Designing a nanobody against the molybdopterin synthase sulfur carrier subunit

The starting design is a nanobody with no well-defined position on its target, the molybdopterin synthase sulfur carrier subunit from Gammaproteobacteria. Every structure here is predicted, and every binding outcome is computed from those structures rather than measured.

Target: MKVKVVYLARLSEDIKKSEEYVDIKDGTKISGLYDFLGLGAYGYDIFAAQNAVHASFDSIIRDNDEIAFFPTITGG

Starting design: EVQLVESGGGLVQPGGSLTLSCAASGFIFSKSLMAWYRQAPGKKRELVAGITNDGYRFYMDSVKGRFTISRDNAKNSVYLQMNSLRAEDTAVYYCAAEGWDGEDPDESSNYWGQGTLVTVSS

Predicted starting complex, target first:
């Protein structure tokens, strides 16, 4: 299935992309896409939005979804 | 020194509207991710809405269509327009940011405001 990935805030600068289209297996979770894209390499926690709604990494990605990744804001 | 100062909270009737503002200083606002969180008594703090430096907006499911987040980089401010308010929206609302103070381009920090109380009650 085809998914639009959008990289936002600091993540866009670190990965040097604003967006890309990715082919992934049907039934892939947002966590699986995160791993496929290697987003753990940047050393900060990342939020996801699925079609502009904040989404759990356990959420199943659907064909033609837009998944946005961006740094989390965590409290101490 | 980083500061996030919320304002605009208050008492409002169900179905009413309220605009929250957050004035920011001490970091590179134009490159920051800005967000609103809220915490009701006895509940965990939850993300309400966020807006990236590029202007991408996202919302929790229960507020999408009622709340609008926006930012004004010229005024170093972020806003939350809250419409069709319900009793369940009663909470302390916090402005939050992920950004840099300009000292280390490889390091960002998380910043939080003191909160502003919104009470939705007849």
């Amino acid at each position: 299935m085809k998914v639009k990935v959008v990289y936002l805030a600091r993540l866009s600068e670190d990965i040097k992309k604003s967006e890309e289209y990715v082919d992934i297996k049907d039934g892939t979770k947002i966590s699986g896409l995160y791993d496929f894209l290697g987003l753990g390499a940047y050393g900060y926690d990342i939020f996801a939005a699925q079609n502009a709604v904040h989404a759990s990494f356990d959420s199943i990605i659907r064909d033609n979804d837009e998944i946005a990744f961006f740094p989390t804001i965590t409290g101490g | 020194e980083v500061q996030l100062v919320e304002s605009g909270g208050g008492l409002v009737q169900p179905g009413g509207s309220l605009t929250l503002s957050c004035a920011a200083s001490g970091f590179i606002f134009s490159k920051s991710l800005m967000a609103w969180y809220r915490q009701a008594p006895g509940k965990k703090r939850e993300l309400v809405a966020g807006i990236t430096n590029d202007g991408y907006r996202f919302y929790m499911d229960s507020v999408k269509g009622r709340f609008t987040i926006s930012r004004d980089n010229a005024k170093n401010s972020v806003y939350l327009q809250m419409n069709s308010l319900r009793a369940e929206d009663t909470a302390v609302y916090y402005c939050a940011a992920e950004g840099w103070d300009g000292e280390d381009p490889d390091e960002s920090s998380n910043y939080w405001g003191q909160g502003t109380l919104v009470t939705v009650s007849s």

Numbering runs sequentially along each chain, not by an antibody scheme. Target residues are always identified as such, and all others are the binder's. Each design is made from, and compared with, the incumbent, meaning the best design so far.

1. What happens with Y56L in CDR2 and A97F in CDR3, where neither original residue has a reliable target contact? Predicted affinity is lower, and the starting design remains the incumbent. The binder still has no definite placement, so contacts cannot explain the drop.

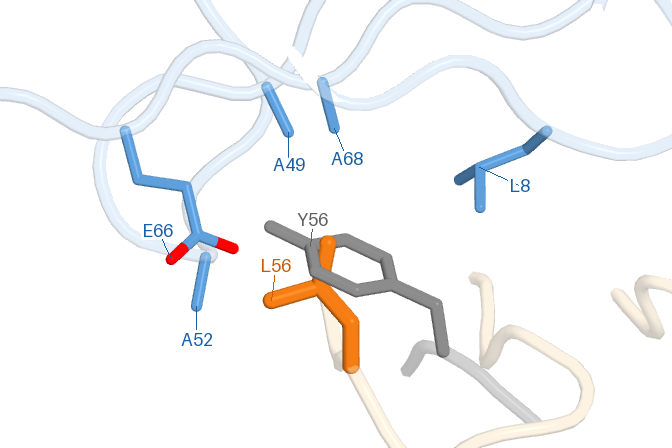
Y56L beside target L8, A49, A52, E66 and A68, with the old side chain gray, the new one orange and target residues blue. Each close-up shows one of several predicted models, with close polar atoms joined by dashes; the description keeps to bonds found in a majority of the models.

2. How do T52A in CDR2 and E98L in CDR3 fare, again with no established contacts to lose? The modelled interaction is about as strong as before, and neither edit is kept. A52 grazes target L8 and L98 rests against target I73, but these nonpolar contacts bring no evident net benefit.

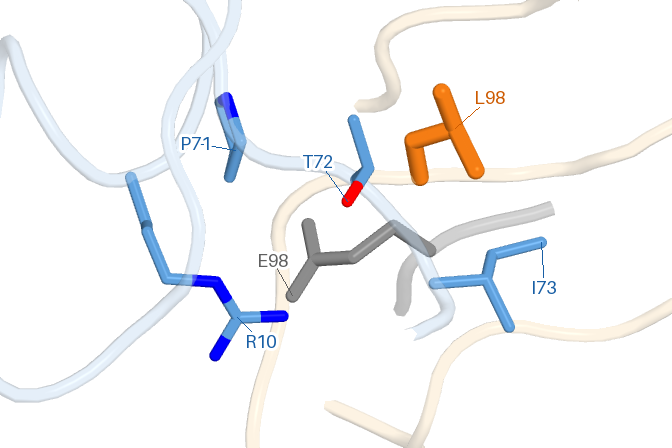
E98L with target R10, P71, T72 and I73.

3. What follows from G99S and S108D, at two CDR3 positions with no known partners? The pair is predicted to stabilize the complex, and this design becomes the incumbent. The binder now has a defined pose, with D108 lying against target R10 in a salt bridge and S99 making no lasting contact. Charge pairing plausibly helps here, though serine could also contribute by restricting the loop.

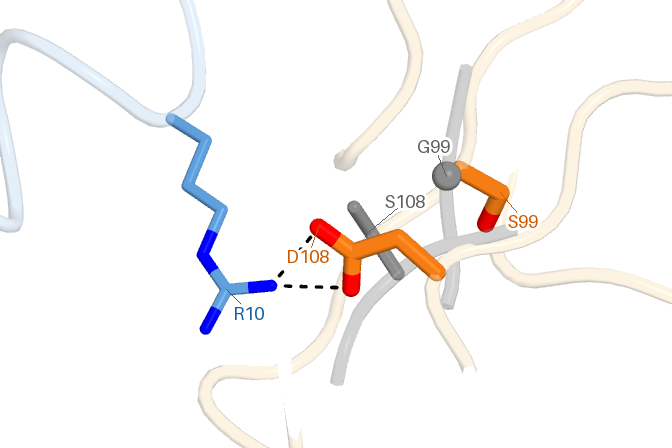
S108D and G99S with target R10.

4. N53 in CDR2 brushes target A9, E98 and N110 touch target I73, and W100 covers target A9, R10 and E13, hydrogen bonding to the last. What do N53M, E98D, W100D and N110L do? The modelled interaction gets weaker, so the incumbent stays. M53 meets target A9, D98 keeps target I73, and L110 spans target I73 to G75. D100 forms a salt bridge with target R10, but D108 loses its own, and K31 loses one with target E13. Those losses and the missing tryptophan ring may outweigh the gains.

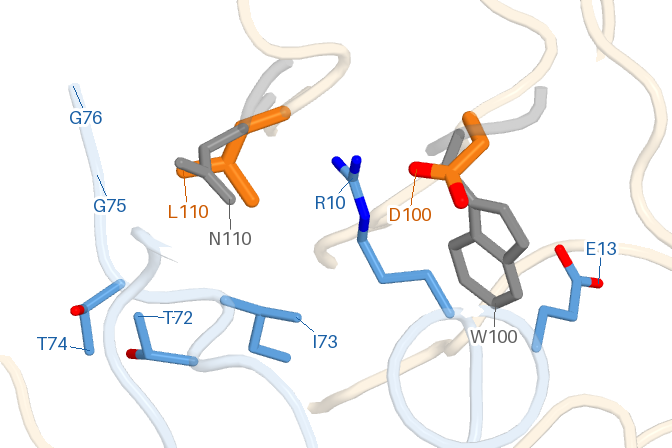
N110L and W100D with target R10, E13 and T72 through G76.

5. In CDR3, the backbone of E103 hydrogen bonds to target R10, which D104 only skims. Do E103K and D104Q matter? Predicted affinity is essentially unchanged, and the edits are dropped. K103 has no persistent partner, Q104 still skims target R10, and D108 no longer packs against that arginine. The two acidic side chains appear dispensable.

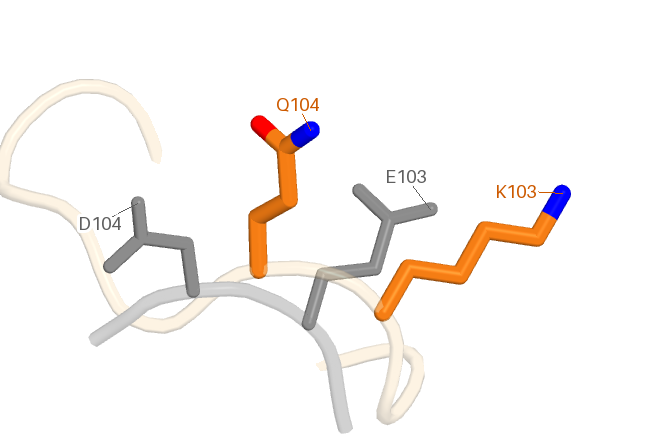
E103K and D104Q, with no target residue near enough to draw.

6. In CDR2, F58 rests on target A52 and F70, and Y59 pairs backbone to backbone with target A52 and H54. E98 touches target I73, and D104 grazes target R10. What comes of F58T, Y59D, E98Q and D104T? The design is far less likely to bind, by the model, and is set aside. No reliable pose remains. Losing aromatic packing is a plausible cause, but the four edits cannot be separated.

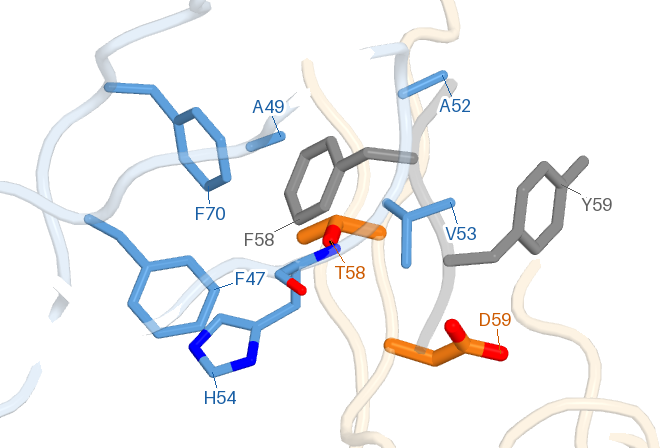
F58T and Y59D with target A49, A52, V53, H54 and F70.

7. What if F58S replaces the ring on target A52 and F70, while A97L enlarges a residue just reaching target I73? Predicted affinity is much lower, leaving the incumbent in place. The binder cannot be placed with confidence. Serine may be too small and polar for this patch, and leucine could add crowding.

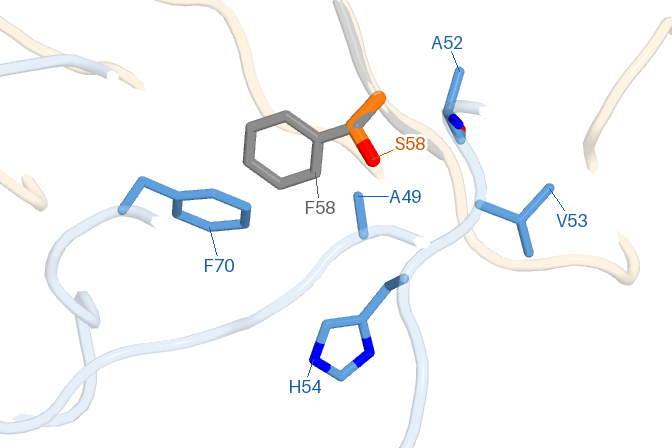
F58S laid onto the earlier pose, with target A49, A52, V53, H54 and F70.

8. N53, A96 and D104 lightly touch target A9, I73 and R10, respectively, while F58 sits on target A52 and F70. How do N53S, F58L, A96P and D104S fare? They are predicted to destabilize the complex severely and are discarded. The pose is again uncertain. Hydrophobic character alone may not replace the ring at 58, although proline could also distort the strand entering CDR3.

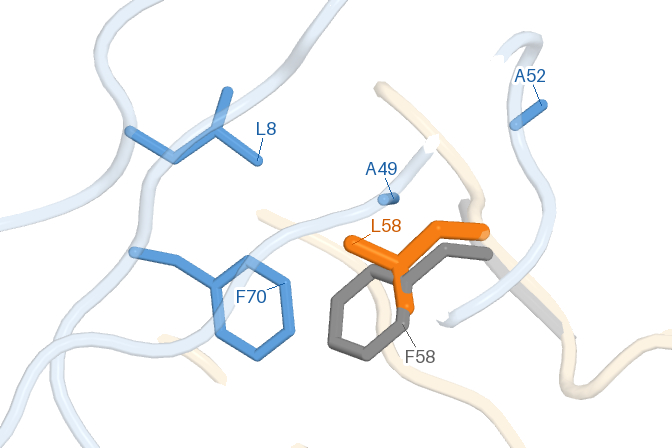
F58L with target L8, A49, A52 and F70.

9. Y59 makes backbone hydrogen bonds with target A52 and H54, and W100 lies across target A9, R10 and E13. What is the effect of Y59L and W100S? This design is expected to be a weaker binder, and the incumbent stands. No dependable pose emerges. Leucine can in principle keep backbone bonds, which casts suspicion on the lost tryptophan without clearing Y59L.

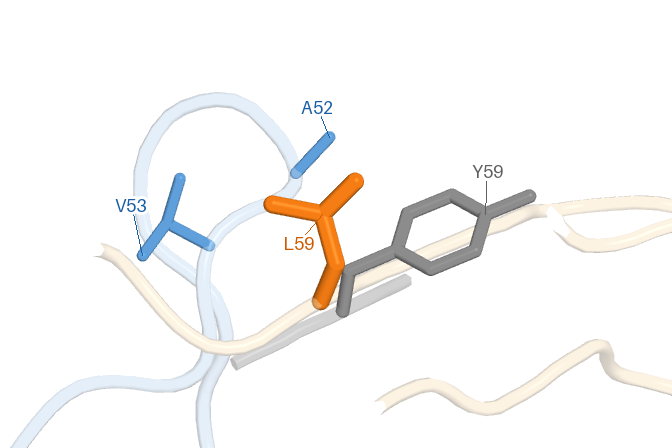
Y59L with target A52 and V53.

10. T52 leans on target L8, and F58 on target A52 and F70. Where do T52M and F58E lead? The modelled interaction gets far weaker, and both edits are rejected. The binder loses its defined placement, possibly because a charge is costly to bury on a nonpolar patch. Every design replacing F58 fares very poorly, though each carries other edits too.

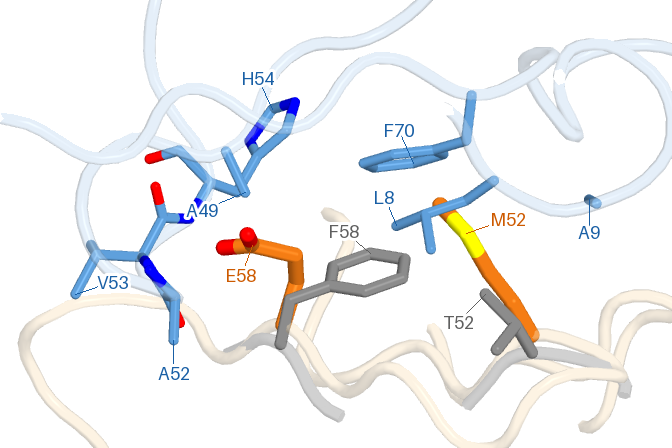
T52M and F58E laid onto the earlier pose, with target L8, A9, A49, A52 and F70.

11. L33 in CDR1 contacts target A9, F70 and I73, and N110 also touches target I73. What results from L33D and N110H? Predicted affinity is higher, making this the incumbent. D33 retains only target I73, and H110 brushes target T74 and G76. Elsewhere, A35 gains target I73, T52 moves from target L8 to F70, and D54 bonds to the backbone of target A9, while hydrogen bonds to target E13 and E66 disappear. The benefit may come from this broader rearrangement, since neither new side chain obviously explains it.

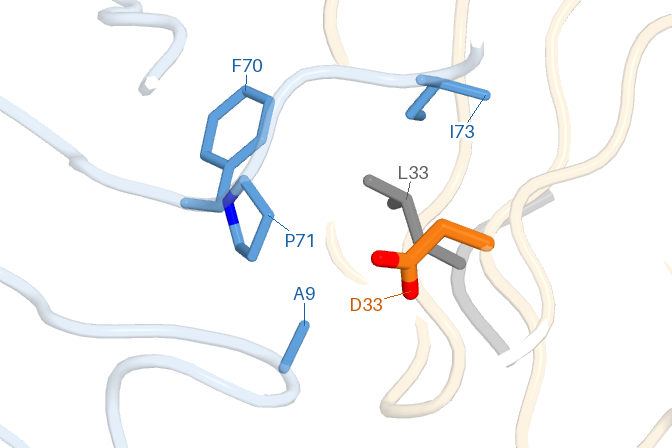
L33D with target A9, F70, P71 and I73.

12. D54 bonds to the backbone of target A9, and E98 to that of target T74 while touching target I73. G102 grazes target R10, which the E103 backbone also engages. How does the complex respond to D54S, E98L, G102P and E103D? By the model, the design is much less likely to bind, so the incumbent stays. Its pose is unresolved. Removing two side chains that hydrogen bond to the target backbone is one possible cause.

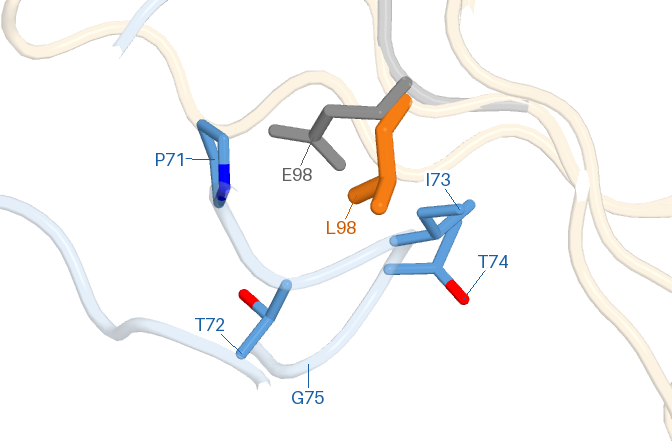
E98L laid onto the earlier pose, with target P71 through G75.

13. G102 only just reaches target R10, and D108 by now has no consistent partner. What do G102P and D108A bring? The modelled interaction gets stronger, and both edits carry forward. Neither new residue holds a steady contact, but P105 takes over from E103 in bonding through its backbone to target R10. D54 gains packing with target L8, and F58 with target A52. The effect seems indirect, perhaps through a reshaped CDR3.

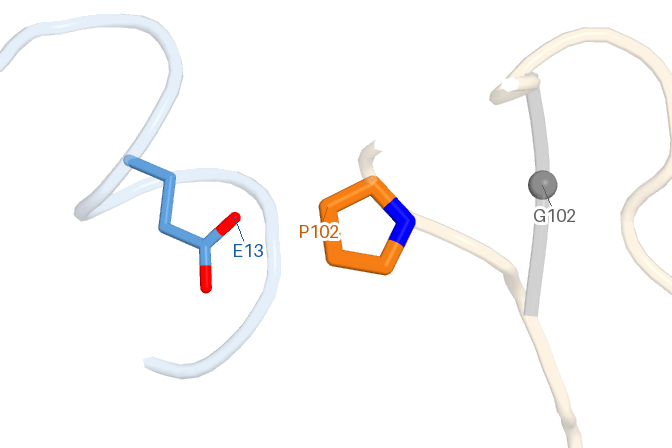
G102P near target E13, with the earlier binder laid onto the new pose.

14. D33 touches target I73, while D106 in CDR3 has no regular contact. What happens with D33L and D106R? The pair is predicted to destabilize the complex and is not adopted. L33 keeps target I73, and R106 reaches target R10, Y42 and D14, forming a salt bridge with the last. However, A35, T52 and D54 lose their packing with target I73, F70 and L8, respectively, which may cost more than the new contacts supply.

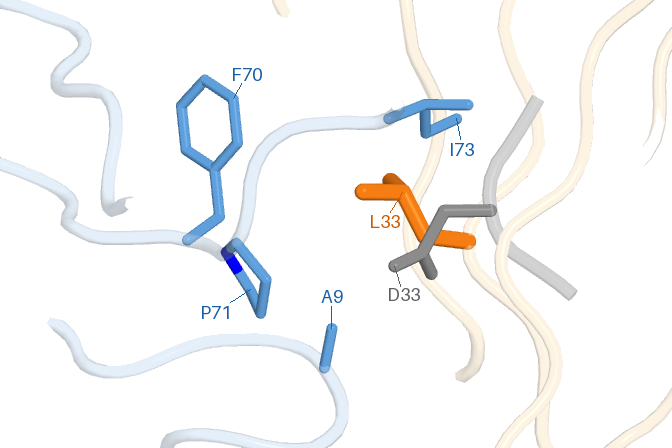
D33L with target A9, F70, P71 and I73.

15. D33 meets target I73, N53 skims target A9, and S99 has no stable partner. H110 bonds to the backbone of target T74 and lies along target G75 and G76. What about D33L, N53D, S99T and H110N? Predicted affinity is far lower, and the incumbent holds. L33 touches target A9 and I73, and T99 stays unengaged. D53 sits close to the like charge of target E13, while N110 contacts only target I73. Repulsion and a reduced hold on the target's tail probably both contribute.

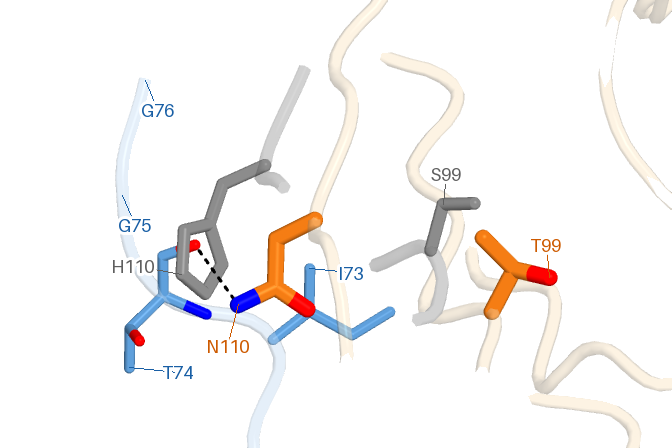
H110N and S99T with target I73 through G76.

16. K31 in CDR1 currently lacks a steady partner, D54 engages target L8 and A9, and E98 and H110 together hold target I73 through G76. How do K31R, D54S, E98D and H110D perform? The result is expected to be a much weaker binder and is discarded. R31 finds no partner, and D98 preserves the bond to target T74. S54 merely grazes target L8, and D110 touches target T74 without a hydrogen bond, so the losses at 54 and 110 are the likelier causes.

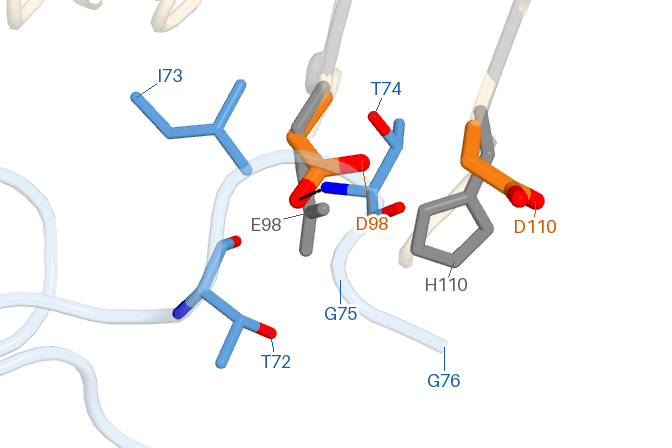
E98D and H110D with target T72 through G76.

17. T52 rests against target F70, and D106 has no lasting contact. What is the outcome of T52A with D106R? They are predicted to destabilize the complex sharply, so the incumbent is unchanged. A52 meets target L8, and R106 forms a salt bridge with target D14. D54 loses both target L8 and A9, while Y56 trades target A49 for V6 and E66. In this background, CDR2 may be seated less favorably.

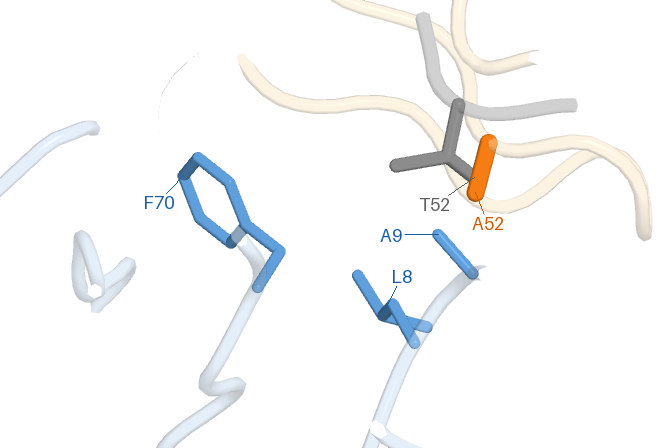
T52A with target L8, A9 and F70.

18. D33 and E98 touch target I73, E98 also bonds to target T74, T52 meets target F70, and D106 is unengaged. What do D33L, T52A, E98D and D106R do together? Predicted affinity is much higher, and this design becomes the incumbent. The pose shifts, putting L33 on target F70 and P71, A52 on target L8 and R106 against target D14. D98 forms a salt bridge with target R10 and touches target P71 and I73. Each edit also appears in a poorer design, so the gain probably depends on the combination and the pose it permits.

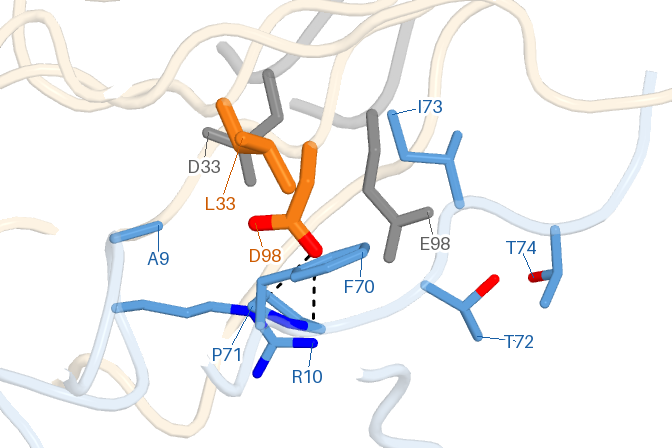
E98D and D33L with target A9, R10, F70, P71 and I73.

19. K31 and D98 form salt bridges with target E13 and R10, respectively. Y59 pairs with the backbone of target A52 and H54, and H110 holds target I73 and T74. What follows from K31Y, Y59L, D98R and H110Y? The modelled interaction gets much weaker, and none of the edits is kept. No trustworthy pose remains. Removing both salt bridges and placing a positive charge near target R10 offer a likely explanation.

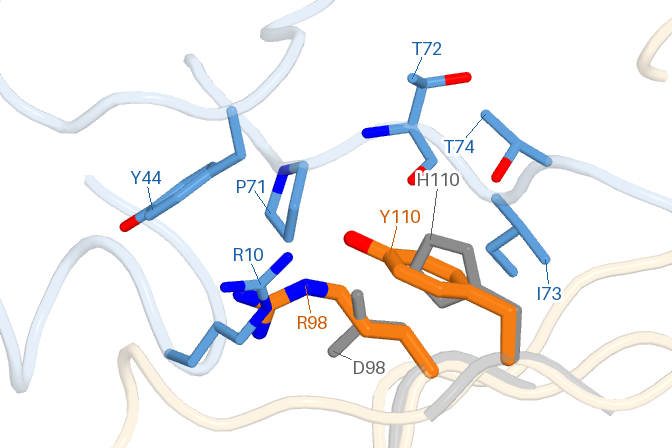
D98R and H110Y laid onto the earlier pose, with target R10, Y44 and P71 through T74.

The best overall is design 18, which has a confidently predicted interface and is expected to be a far stronger binder than the start. It carries T52A, E98D, G99S, G102P, D106R, S108A and N110H, with leucine restored at 33.

Final design: EVQLVESGGGLVQPGGSLTLSCAASGFIFSKSLMAWYRQAPGKKRELVAGIANDGYRFYMDSVKGRFTISRDNAKNSVYLQMNSLRAEDTAVYYCAADSWDPEDPREASHYWGQGTLVTVSS

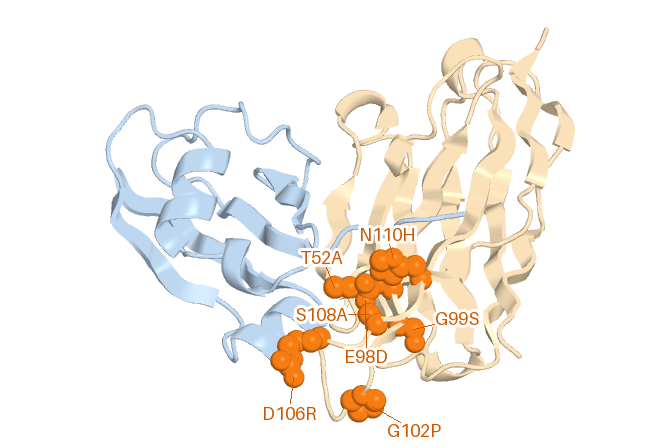
The whole final complex, with the target pale blue, the binder pale orange and side chains that differ from the start as orange spheres.

The predictions favor a binder that covers three parts of this target. The first is the largely nonpolar surface around target L8, A49, A52 and F70. It suits an aromatic F58, supported by L33, framework L47 and a small A52. Alongside, Y56 adds packing and a hydrogen bond to target E66, and Y59 pairs with the target backbone.

The second is the charged helix bearing target R10, E13 and D14. The favored arrangement offers a short acid at 98 to target R10 and a lysine at 31 to target E13, with the broad ring of W100 and the rigid P105 packed against both.

The third is the target's tail, I73 through G76. Here the predictions favor a histidine at 110 that both packs and hydrogen bonds, helped by the framework aromatics Y37 and W112 and a hydrogen bond from R45.

They disfavor designs that replace F58 or W100, put an acid at 53 near target E13, or put a base at 98 near target R10, although all of this evidence comes from combined edits. Positions 33, 52, 98 and 106 are best chosen as a set, since a new salt bridge does not ensure higher predicted affinity when packing is lost elsewhere.